# Fitting an antibody to a charged, loop-rich surface

The target is a peptidase S24/S26A/S26B/S26C domain-containing protein from unclassified Elusimicrobiota. Its site mixes acidic side chains, arginines, exposed backbone and small hydrophobic patches. The chemical problem is to cover the nonpolar parts while giving buried polar groups partners to replace the water they lose.

Target sequence: MFVASEDYNDVGLKLDDRLIKRPAATFFLRAAGSEPDADIKDGDLLIVDRAEPPAPGKVIVAVVHGEMLTRRLPPGWREDDGLEVWGVVTFVIRAP

Starting antibody Fv: VH: DVQLQESGPGLVKPSQSLSLTCTVTGYSITRKYGWNWIRQFPGNELEWMGYINYSGKIYYNPSLKSRISITRDTSKNQFFLQLNPVTTEDTATYYCARGFVTTMFLQYWGQGTLVTVSA VL: DIKMTQSPSLMSASPGEKVTMTCSASSSVQFIYWYQQKPRSSPKPWIYLTSKLASGVPARFSGSGSGTSYSLTISSMEAEDAATYYCQQATSYSSTFGAGTKLEIK

Here is the predicted structure of the unmutated complex.
Amino acid sequence: MFVASEDYNDVGLKLDDRLIKRPAATFFLRAAGSEPDADIKDGDLLIVDRAEPPAPGKVIVAVVHGEMLTRRLPPGWREDDGLEVWGVVTFVIRAP
Amino acid sequence: DVQLQESGPGLVKPSQSLSLTCTVTGYSITRKYGWNWIRQFPGNELEWMGYINYSGKIYYNPSLKSRISITRDTSKNQFFLQLNPVTTEDTATYYCARGFVTTMFLQYWGQGTLVTVSA
Amino acid sequence: DIKMTQSPSLMSASPGEKVTMTCSASSSVQFIYWYQQKPRSSPKPWIYLTSKLASGVPARFSGSGSGTSYSLTISSMEAEDAATYYCQQATSYSSTFGAGTKLEIK
């Protein structure tokens, strides 16, 4: 897990102010494996907000039989679908 | 107990349409899960063809997108496969299966029905 | 789209031998599934989420792997294990299977 360094030069902006809306509910996870329908690649740093409500089209971290995995929620998804949503991926950070 | 059963013609001529029905008993196709079609070629290779989920949304294998249609009749608890047009390369055993929508693990399979495409 | 390559396509093992077969993905995936199929039968769920045994699968089976490289292992071959094994990957909206490994008893 990483926390990005937030040094500014000119504009007085901090990346955590832009990326983290709820610090107490925000977690950083490293993706293991790719999920192309969610635009997630192996090794990506995921910013996950556990207080963000899941909804169709959002990318989530799911817990299935004790394993965490990423998925994009399909159109027509409902909360009674039996998928345990751990949190919503709000940003993906990737070094080229 | 959930059961899936494929039905339809076993012989189809080239350039015509292949149409199959999956009849589901013991579980409503509108309640949960993805309702999938899979085929197995004579060389035993498996191909996921597509599914219709419980909400009626459809996803197709891109390799079949121009030829495939999956629909359902919720009053009869059935879902359907149409493949048009077919060639002899579409000869296969066709399965329907229930799977999880977001993880696509296929837990319950029908017995399969052989469809031969031949002049 | 993600191609799954299984190796070998055909193998034999004597009772009691350790069996390992492989499944390679053309790009990194999060997990895979395995199915067992016997002649005249539909595929059966066998291993899910890479390493978890489906209900009723004997403990001699195991699955492992990550990224692009996965395997199914039988610690000690039994005659009833002769079958074809397929791996499967799935993204949120699509899925592909490997071509299968046919395992025969010697």

All structures and binding effects here are a structure prediction model's presumably reasonable guesses, not measurements. Binder residues are marked HC (heavy chain) or LC (light chain), and unmarked residues are the target's. Numbering is sequential along each chain.

## Design 1: HC p.Tyr54Val / LC p.Val29Leu

Our model suggests that these edits enhance recognition of the target. In CDR-H2, HC Tyr54 hydrogen-bonds to the Gly76 and Arg78 backbone and lies against Arg78 and Asp81; valine keeps only the Arg78 packing. LC Leu29, like its predecessor, just brushes the loop around Gly33. The contacts do not explain the gain, but both edits carry forward as the running best.

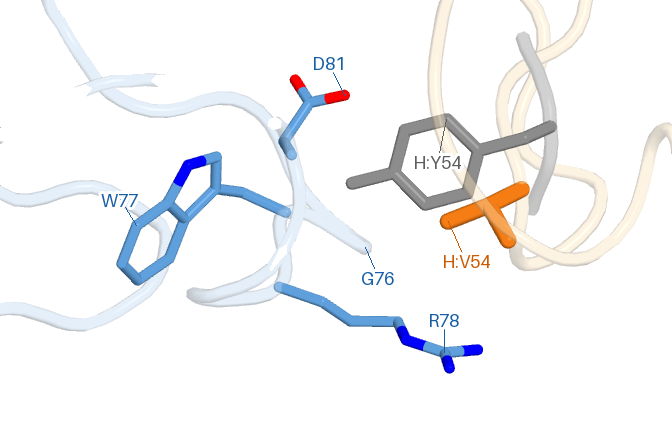
HC p.Tyr54Val near Gly76, Arg78 and Asp81, with the old side chain gray, the new one orange and target residues blue. Here and below, any dashes link polar atoms that lie close in one sampled model; only those that persist from model to model count as bonds in the text.

## Design 2: HC p.Thr102Ile

Predicted affinity following this edit turns out essentially unchanged. Isoleucine preserves this CDR-H3 position's backbone hydrogen bond to Arg71 and its packing against Arg71 and Leu83, and adds Pro74. The extra nonpolar contact is apparently not enough, and the edit is set aside.

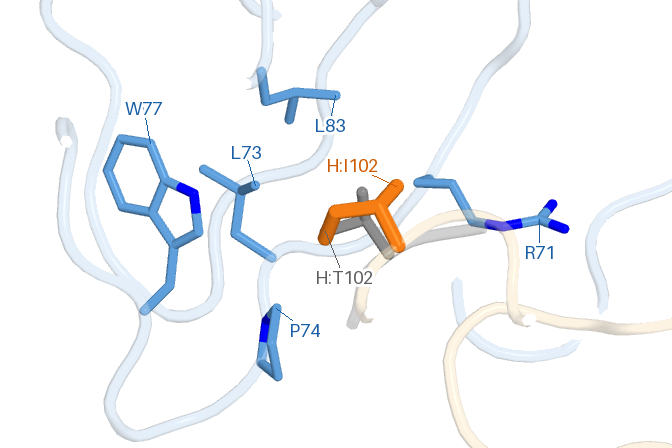
HC p.Thr102Ile near Arg71, Pro74 and Leu83.

## Design 3: HC p.Tyr59Arg

Modelled affinity after this edit stands about level with that of the running best. HC Tyr59, in CDR-H2, rests on Pro74 and Pro75, which arginine only grazes. That ring packing seems dispensable, though the edit is not adopted.

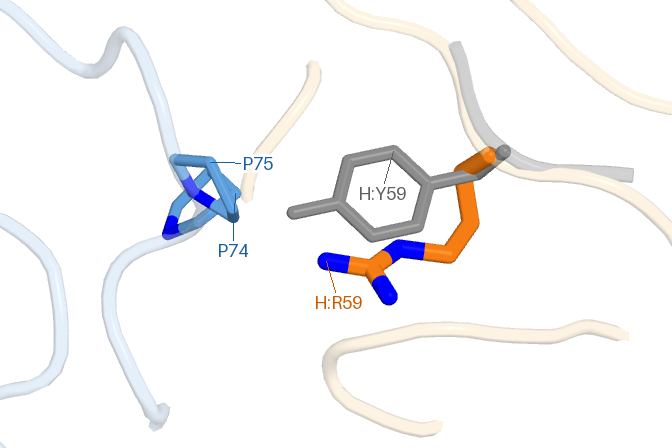
HC p.Tyr59Arg near Pro74 and Pro75.

## Design 4: LC p.Leu49Tyr / p.Tyr93Trp

Our model suggests that this pair greatly hinders recognition. In CDR-L2, LC Tyr49 keeps Val64 but trades Glu67 for Leu69. In CDR-L3, LC Trp93 retains tyrosine's contacts and adds Pro75, while HC Lys57 loses that proline. Larger rings may crowd their neighbours, but neither edit can be blamed alone. Both are dropped.

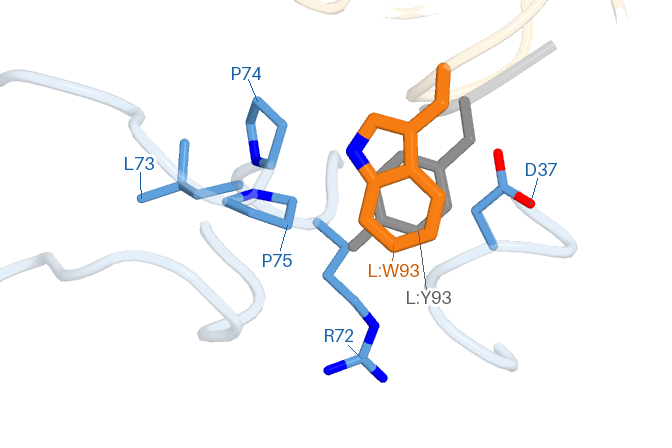
LC p.Tyr93Trp near Asp37, Arg72, Pro74 and Pro75.

## Design 5: HC p.Val54Tyr / p.Val101Leu / p.Thr102Ile

Computed affinity following these edits turns out higher, and they enter the running best. The restored HC Tyr54 packs against Arg78 and Asp81, hydrogen-bonding to the former's backbone and to the latter. HC Leu101 reaches Pro74 where valine touched Asp81, plausibly a better match for a hydrocarbon side chain. HC Ile102 also meets Pro74, but it made no clear difference alone, so the credit belongs to the set.

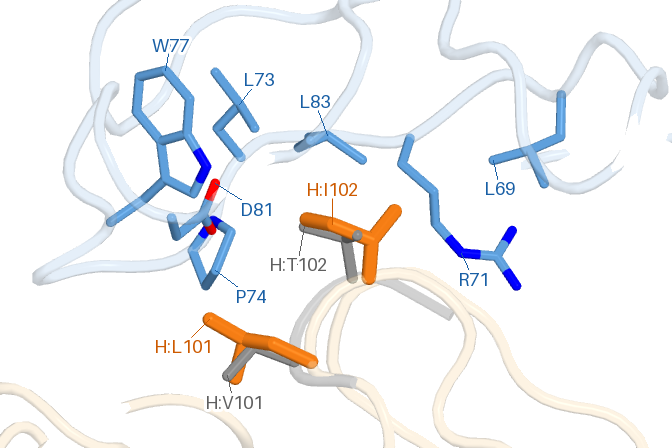
HC p.Val101Leu / p.Thr102Ile near Arg71, Pro74, Asp81 and Leu83.

## Design 6: HC p.Tyr59Ile

Predicted affinity after this edit stands far above that of the running best, so it carries forward. HC Tyr59 has by now lost steady contact with the target, and isoleucine merely grazes Pro74. HC Ser55, however, gains a hydrogen bond to Arg78. A compact side chain may let CDR-H2 settle better, though the contacts hardly explain so large a gain.

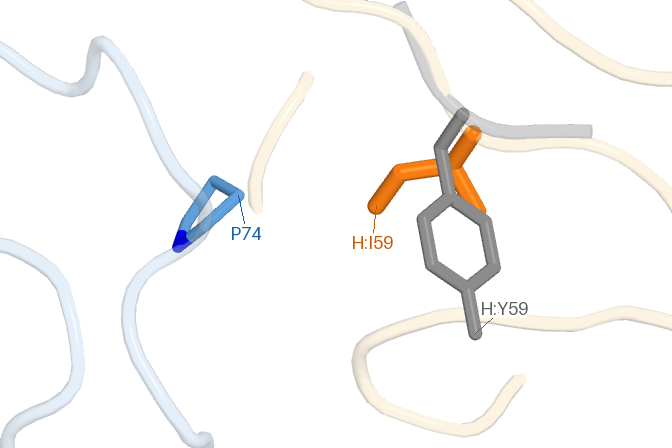
HC p.Tyr59Ile near Pro74.

## Design 7: HC p.Thr30Tyr / LC p.Gln30Lys / p.Tyr48Ala

Our model suggests that these edits hinder recognition. In CDR-L1, LC Gln30 packs against Gly33 and Thr70 and hydrogen-bonds to the Thr70 backbone; lysine turns to Ala32 and the Met68 backbone instead. LC Ala48 forfeits the framework tyrosine's contact with His65, while HC position 30 remains marginal. Either LC change could be costly, and none of the edits is kept.

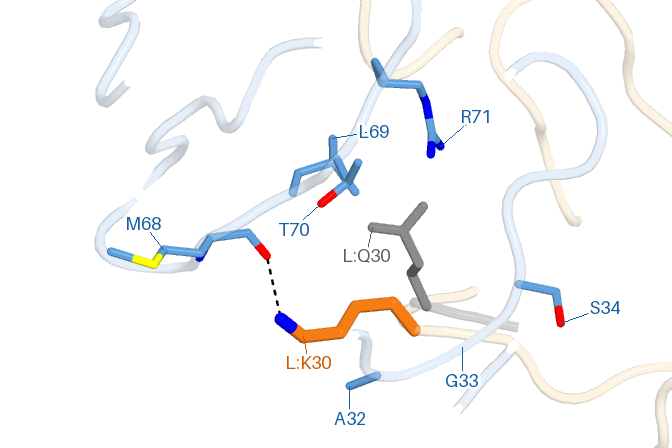
LC p.Gln30Lys near Ala32, Gly33, Met68 and Thr70.

## Design 8: HC p.Tyr54Leu / LC p.Ser28Arg

Modelled affinity following this pair turns out much lower. HC Leu54 loses tyrosine's hydrogen bonds and packing at Arg78 and Asp81. In CDR-L1, LC Arg28 forms a salt bridge with Asp42, which serine simply touched, but gives up some bonding to Ser34. Exposed salt bridges compete with water, so this one may repay little. Both edits are discarded.

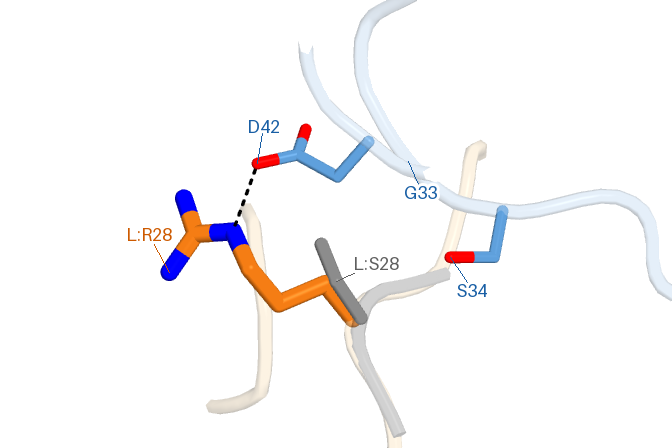
LC p.Ser28Arg near Ser34 and Asp42.

## Design 9: HC p.Tyr54Gln

Predicted affinity after this edit stands below that of the running best, which is retained. Glutamine still hydrogen-bonds to Asp81 and touches Arg78, but loses the Asp81 packing and switches its backbone partner from Arg78 to Gly76. In this setting, a flexible amide appears to be an incomplete substitute for a rigid ring with a hydroxyl.

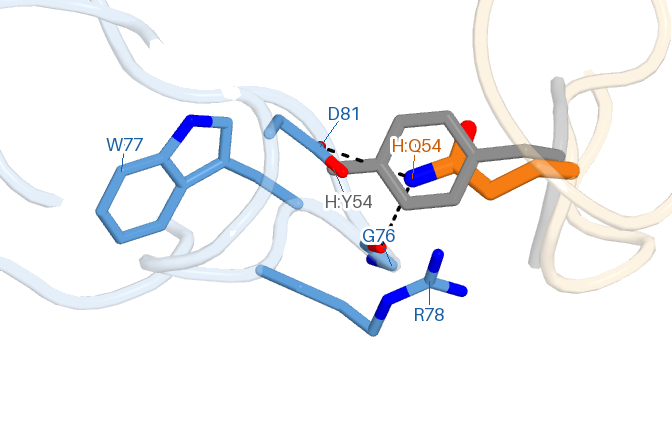
HC p.Tyr54Gln near Gly76, Arg78 and Asp81.

## Design 10: LC p.Gln30Ile

Our model suggests that this edit severely hinders recognition, and it is not kept. No reliable bound arrangement emerges, so new contacts cannot be read. Isoleucine's branched hydrocarbon cannot reproduce glutamine's hydrogen bond to the Thr70 backbone, which is a plausible cause.

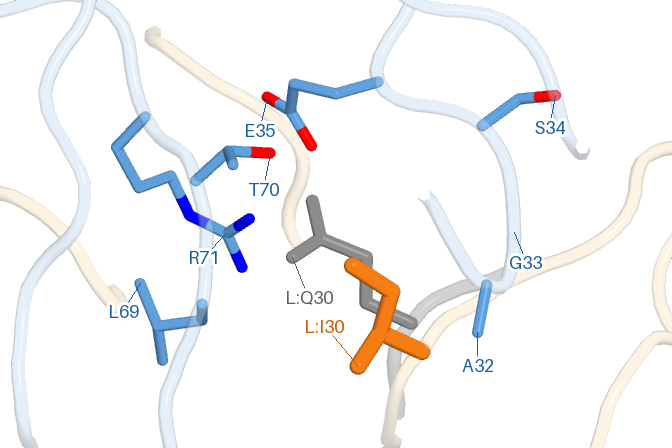
LC p.Gln30Ile near Gly33 and Thr70.

## Design 11: HC p.Lys57Arg / p.Ile102Leu / LC p.Phe31Arg

Computed affinity following these edits turns out much lower. The HC changes look mild: HC Arg57 still lies on Pro75, and HC Leu102 adds Leu73 to isoleucine's contacts. LC Phe31, in CDR-L1, covers Leu69 and Arg71; arginine leaves Arg71 and forms a salt bridge with Glu67. Losing the ring may matter, as may the vanished bond between HC Ser55 and Arg78. The set is dropped.

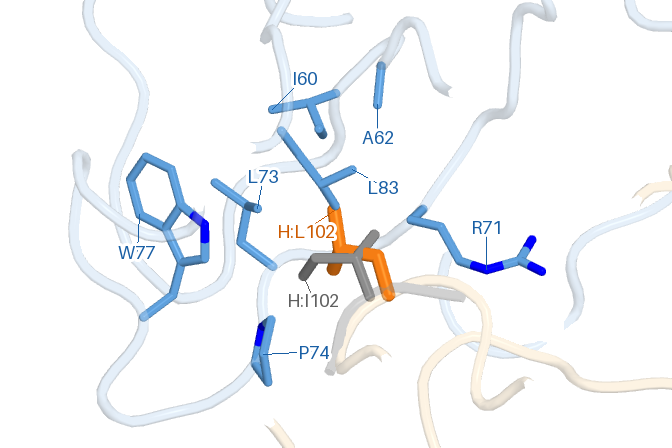
HC p.Ile102Leu near Arg71, Leu73, Pro74 and Leu83.

## Design 12: HC p.Asn53His / LC p.Phe31Gly / p.Tyr93Thr

Expected affinity after these edits stands far below that of the running best. HC His53 loses asparagine's hydrogen bond to the Pro75 backbone, and LC Gly31 leaves Leu69 and Arg71 untouched. LC Thr93 adds a hydrogen bond to Asp37 but no longer reaches Arg72, Leu73 or Pro74. The losses probably add up, and nothing carries forward.

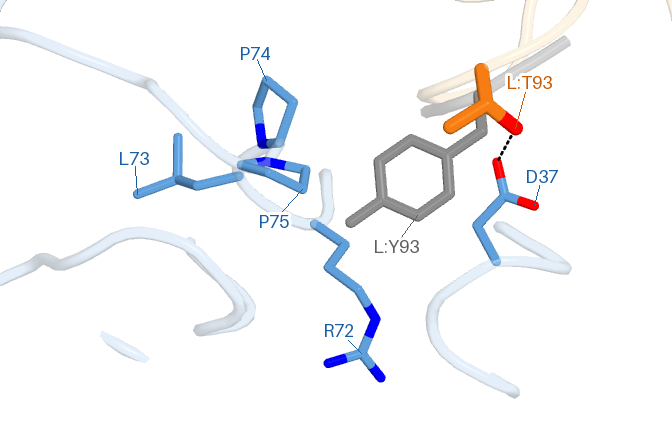
LC p.Tyr93Thr near Asp37, Arg72, Leu73 and Pro74.

## Design 13: LC p.Tyr93Ser

Our model suggests that this edit hinders recognition, so tyrosine stays. Serine gains a hydrogen bond to Asp37 but surrenders the ring's packing against Asp37, Arg72 and Pro74 and its bond to the Leu73 backbone. HC contacts with Asp81 also fade. Tyrosine's reach seems worth more than the added polar contact.

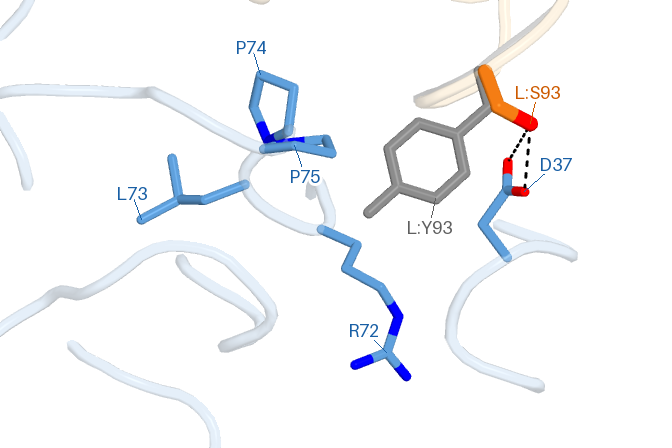
LC p.Tyr93Ser near Asp37, Arg72, Leu73 and Pro74.

## Design 14: HC p.Lys57Trp / LC p.Ser28Gln / p.Ser92Lys

Predicted affinity following these edits turns out much lower. LC Ser92, in CDR-L3, hydrogen-bonds to Glu35, Asp37 and the Arg72 backbone. Lysine barely reaches Asp37 despite its complementary charge, suggesting that it is too long for this niche. LC Gln28 also loses serine's backbone pairing with Ser34, while HC Trp57 adds Gly76 to its Pro75 contact. All are discarded.

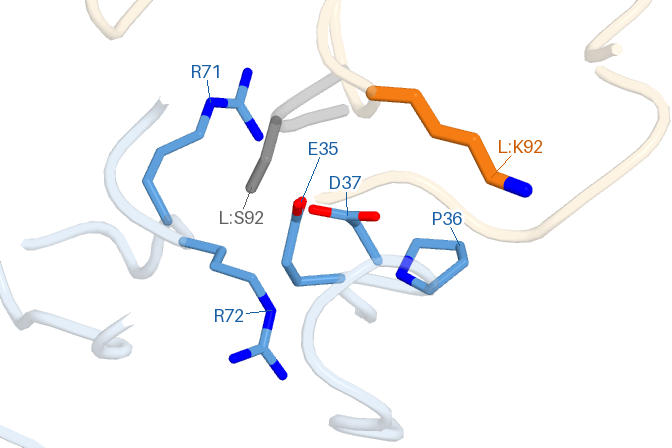
LC p.Ser92Lys near Glu35, Asp37 and Arg72.

## Design 15: HC p.Tyr54Lys / LC p.Ser28Arg / p.Leu49Asn

Modelled affinity after these edits stands far below that of the running best, which is unchanged. HC Lys54 forms salt bridges with Asp80 and Asp81 but brings positive charge close to Arg78. LC Arg28 again pairs with Asp42. LC Asn49 exchanges packing against Val64 and Glu67 for a hydrogen bond to the Val64 backbone. Repulsion and lost packing may outweigh the new ion pairs.

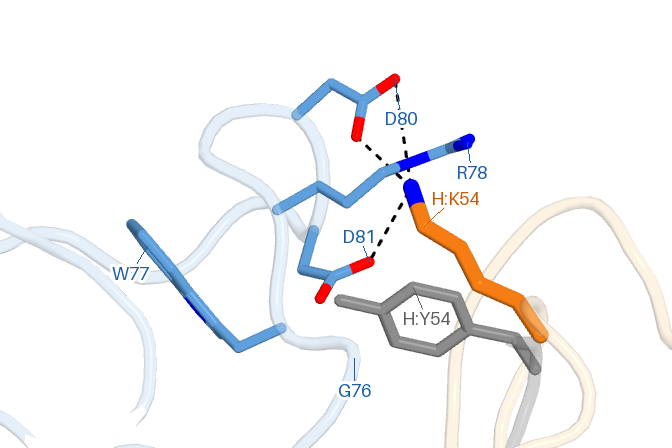
HC p.Tyr54Lys near Arg78, Asp80 and Asp81.

## Design 16: HC p.Tyr51Trp / p.Leu101Pro / p.Ile102Phe

Our model suggests that these edits greatly hinder recognition, and they are not kept. HC Trp51 loses tyrosine's faint touch on Pro74, and HC Pro101 leaves Pro74 for Gly82. HC Phe102 spreads onto Trp77 and Asp81 but loses the backbone bond to Arg71. The binder shifts on the target, perhaps because a rigid proline and a bulky ring reshape CDR-H3.

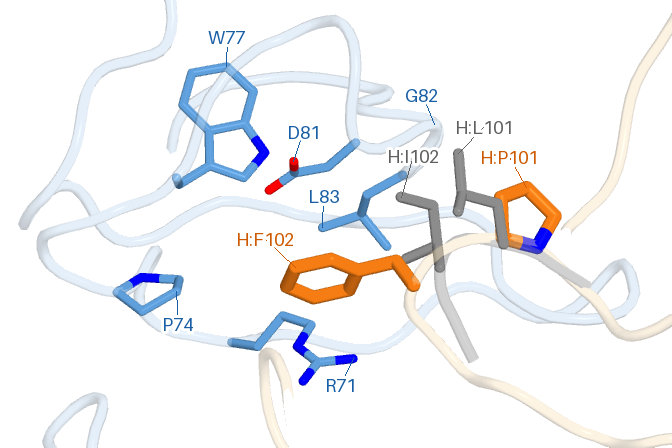
HC p.Leu101Pro / p.Ile102Phe near Arg71, Pro74, Trp77 and Gly82, with the old binder laid onto the new pose.

## What the target wants

Design 6 is the overall best, with a confidently modelled interface and predicted binding far better than the start. It carries HC p.Tyr59Ile / p.Val101Leu / p.Thr102Ile and LC p.Val29Leu.

Final sequence: VH: DVQLQESGPGLVKPSQSLSLTCTVTGYSITRKYGWNWIRQFPGNELEWMGYINYSGKIIYNPSLKSRISITRDTSKNQFFLQLNPVTTEDTATYYCARGFLITMFLQYWGQGTLVTVSA VL: DIKMTQSPSLMSASPGEKVTMTCSASSSLQFIYWYQQKPRSSPKPWIYLTSKLASGVPARFSGSGSGTSYSLTISSMEAEDAATYYCQQATSYSSTFGAGTKLEIK

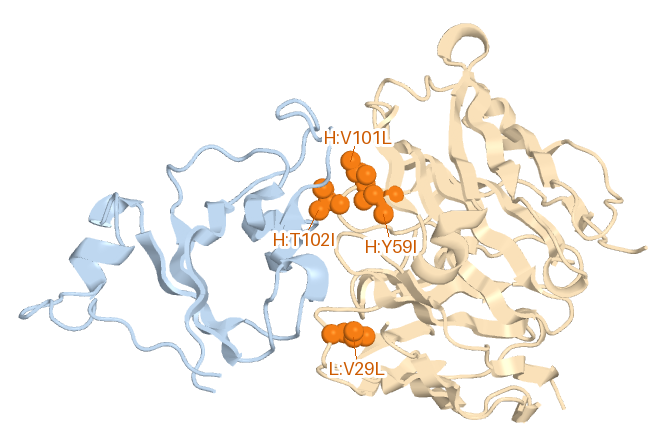
The final complex, with the target pale blue, the binder pale orange and side chains that differ from the start as orange spheres.

The predictions favor neutral hydrogen-bonding side chains along the polar loops and exposed backbone: LC Gln30 at Thr70, small LC Ser92 at Glu35 and Asp37, and LC Ser28 at Ser34. They favor tyrosine at LC 93, spanning Asp37 to Pro74, and at HC 54, beside Arg78 and Asp81, although valine there appeared in an early improvement. Around Pro74 they favor aliphatic HC Ile59, HC Leu101 and HC Ile102, with LC Phe31 covering Leu69 and Arg71.

Single edits support HC Ile59, HC Tyr54, LC Gln30 and LC Tyr93 most directly; the other preferences rest on combinations. The predictions discourage removing the rings at HC 54 and LC 93 from this design, making LC 30 hydrophobic, crowding the interface with larger aromatics, and giving up a close fit for a salt bridge.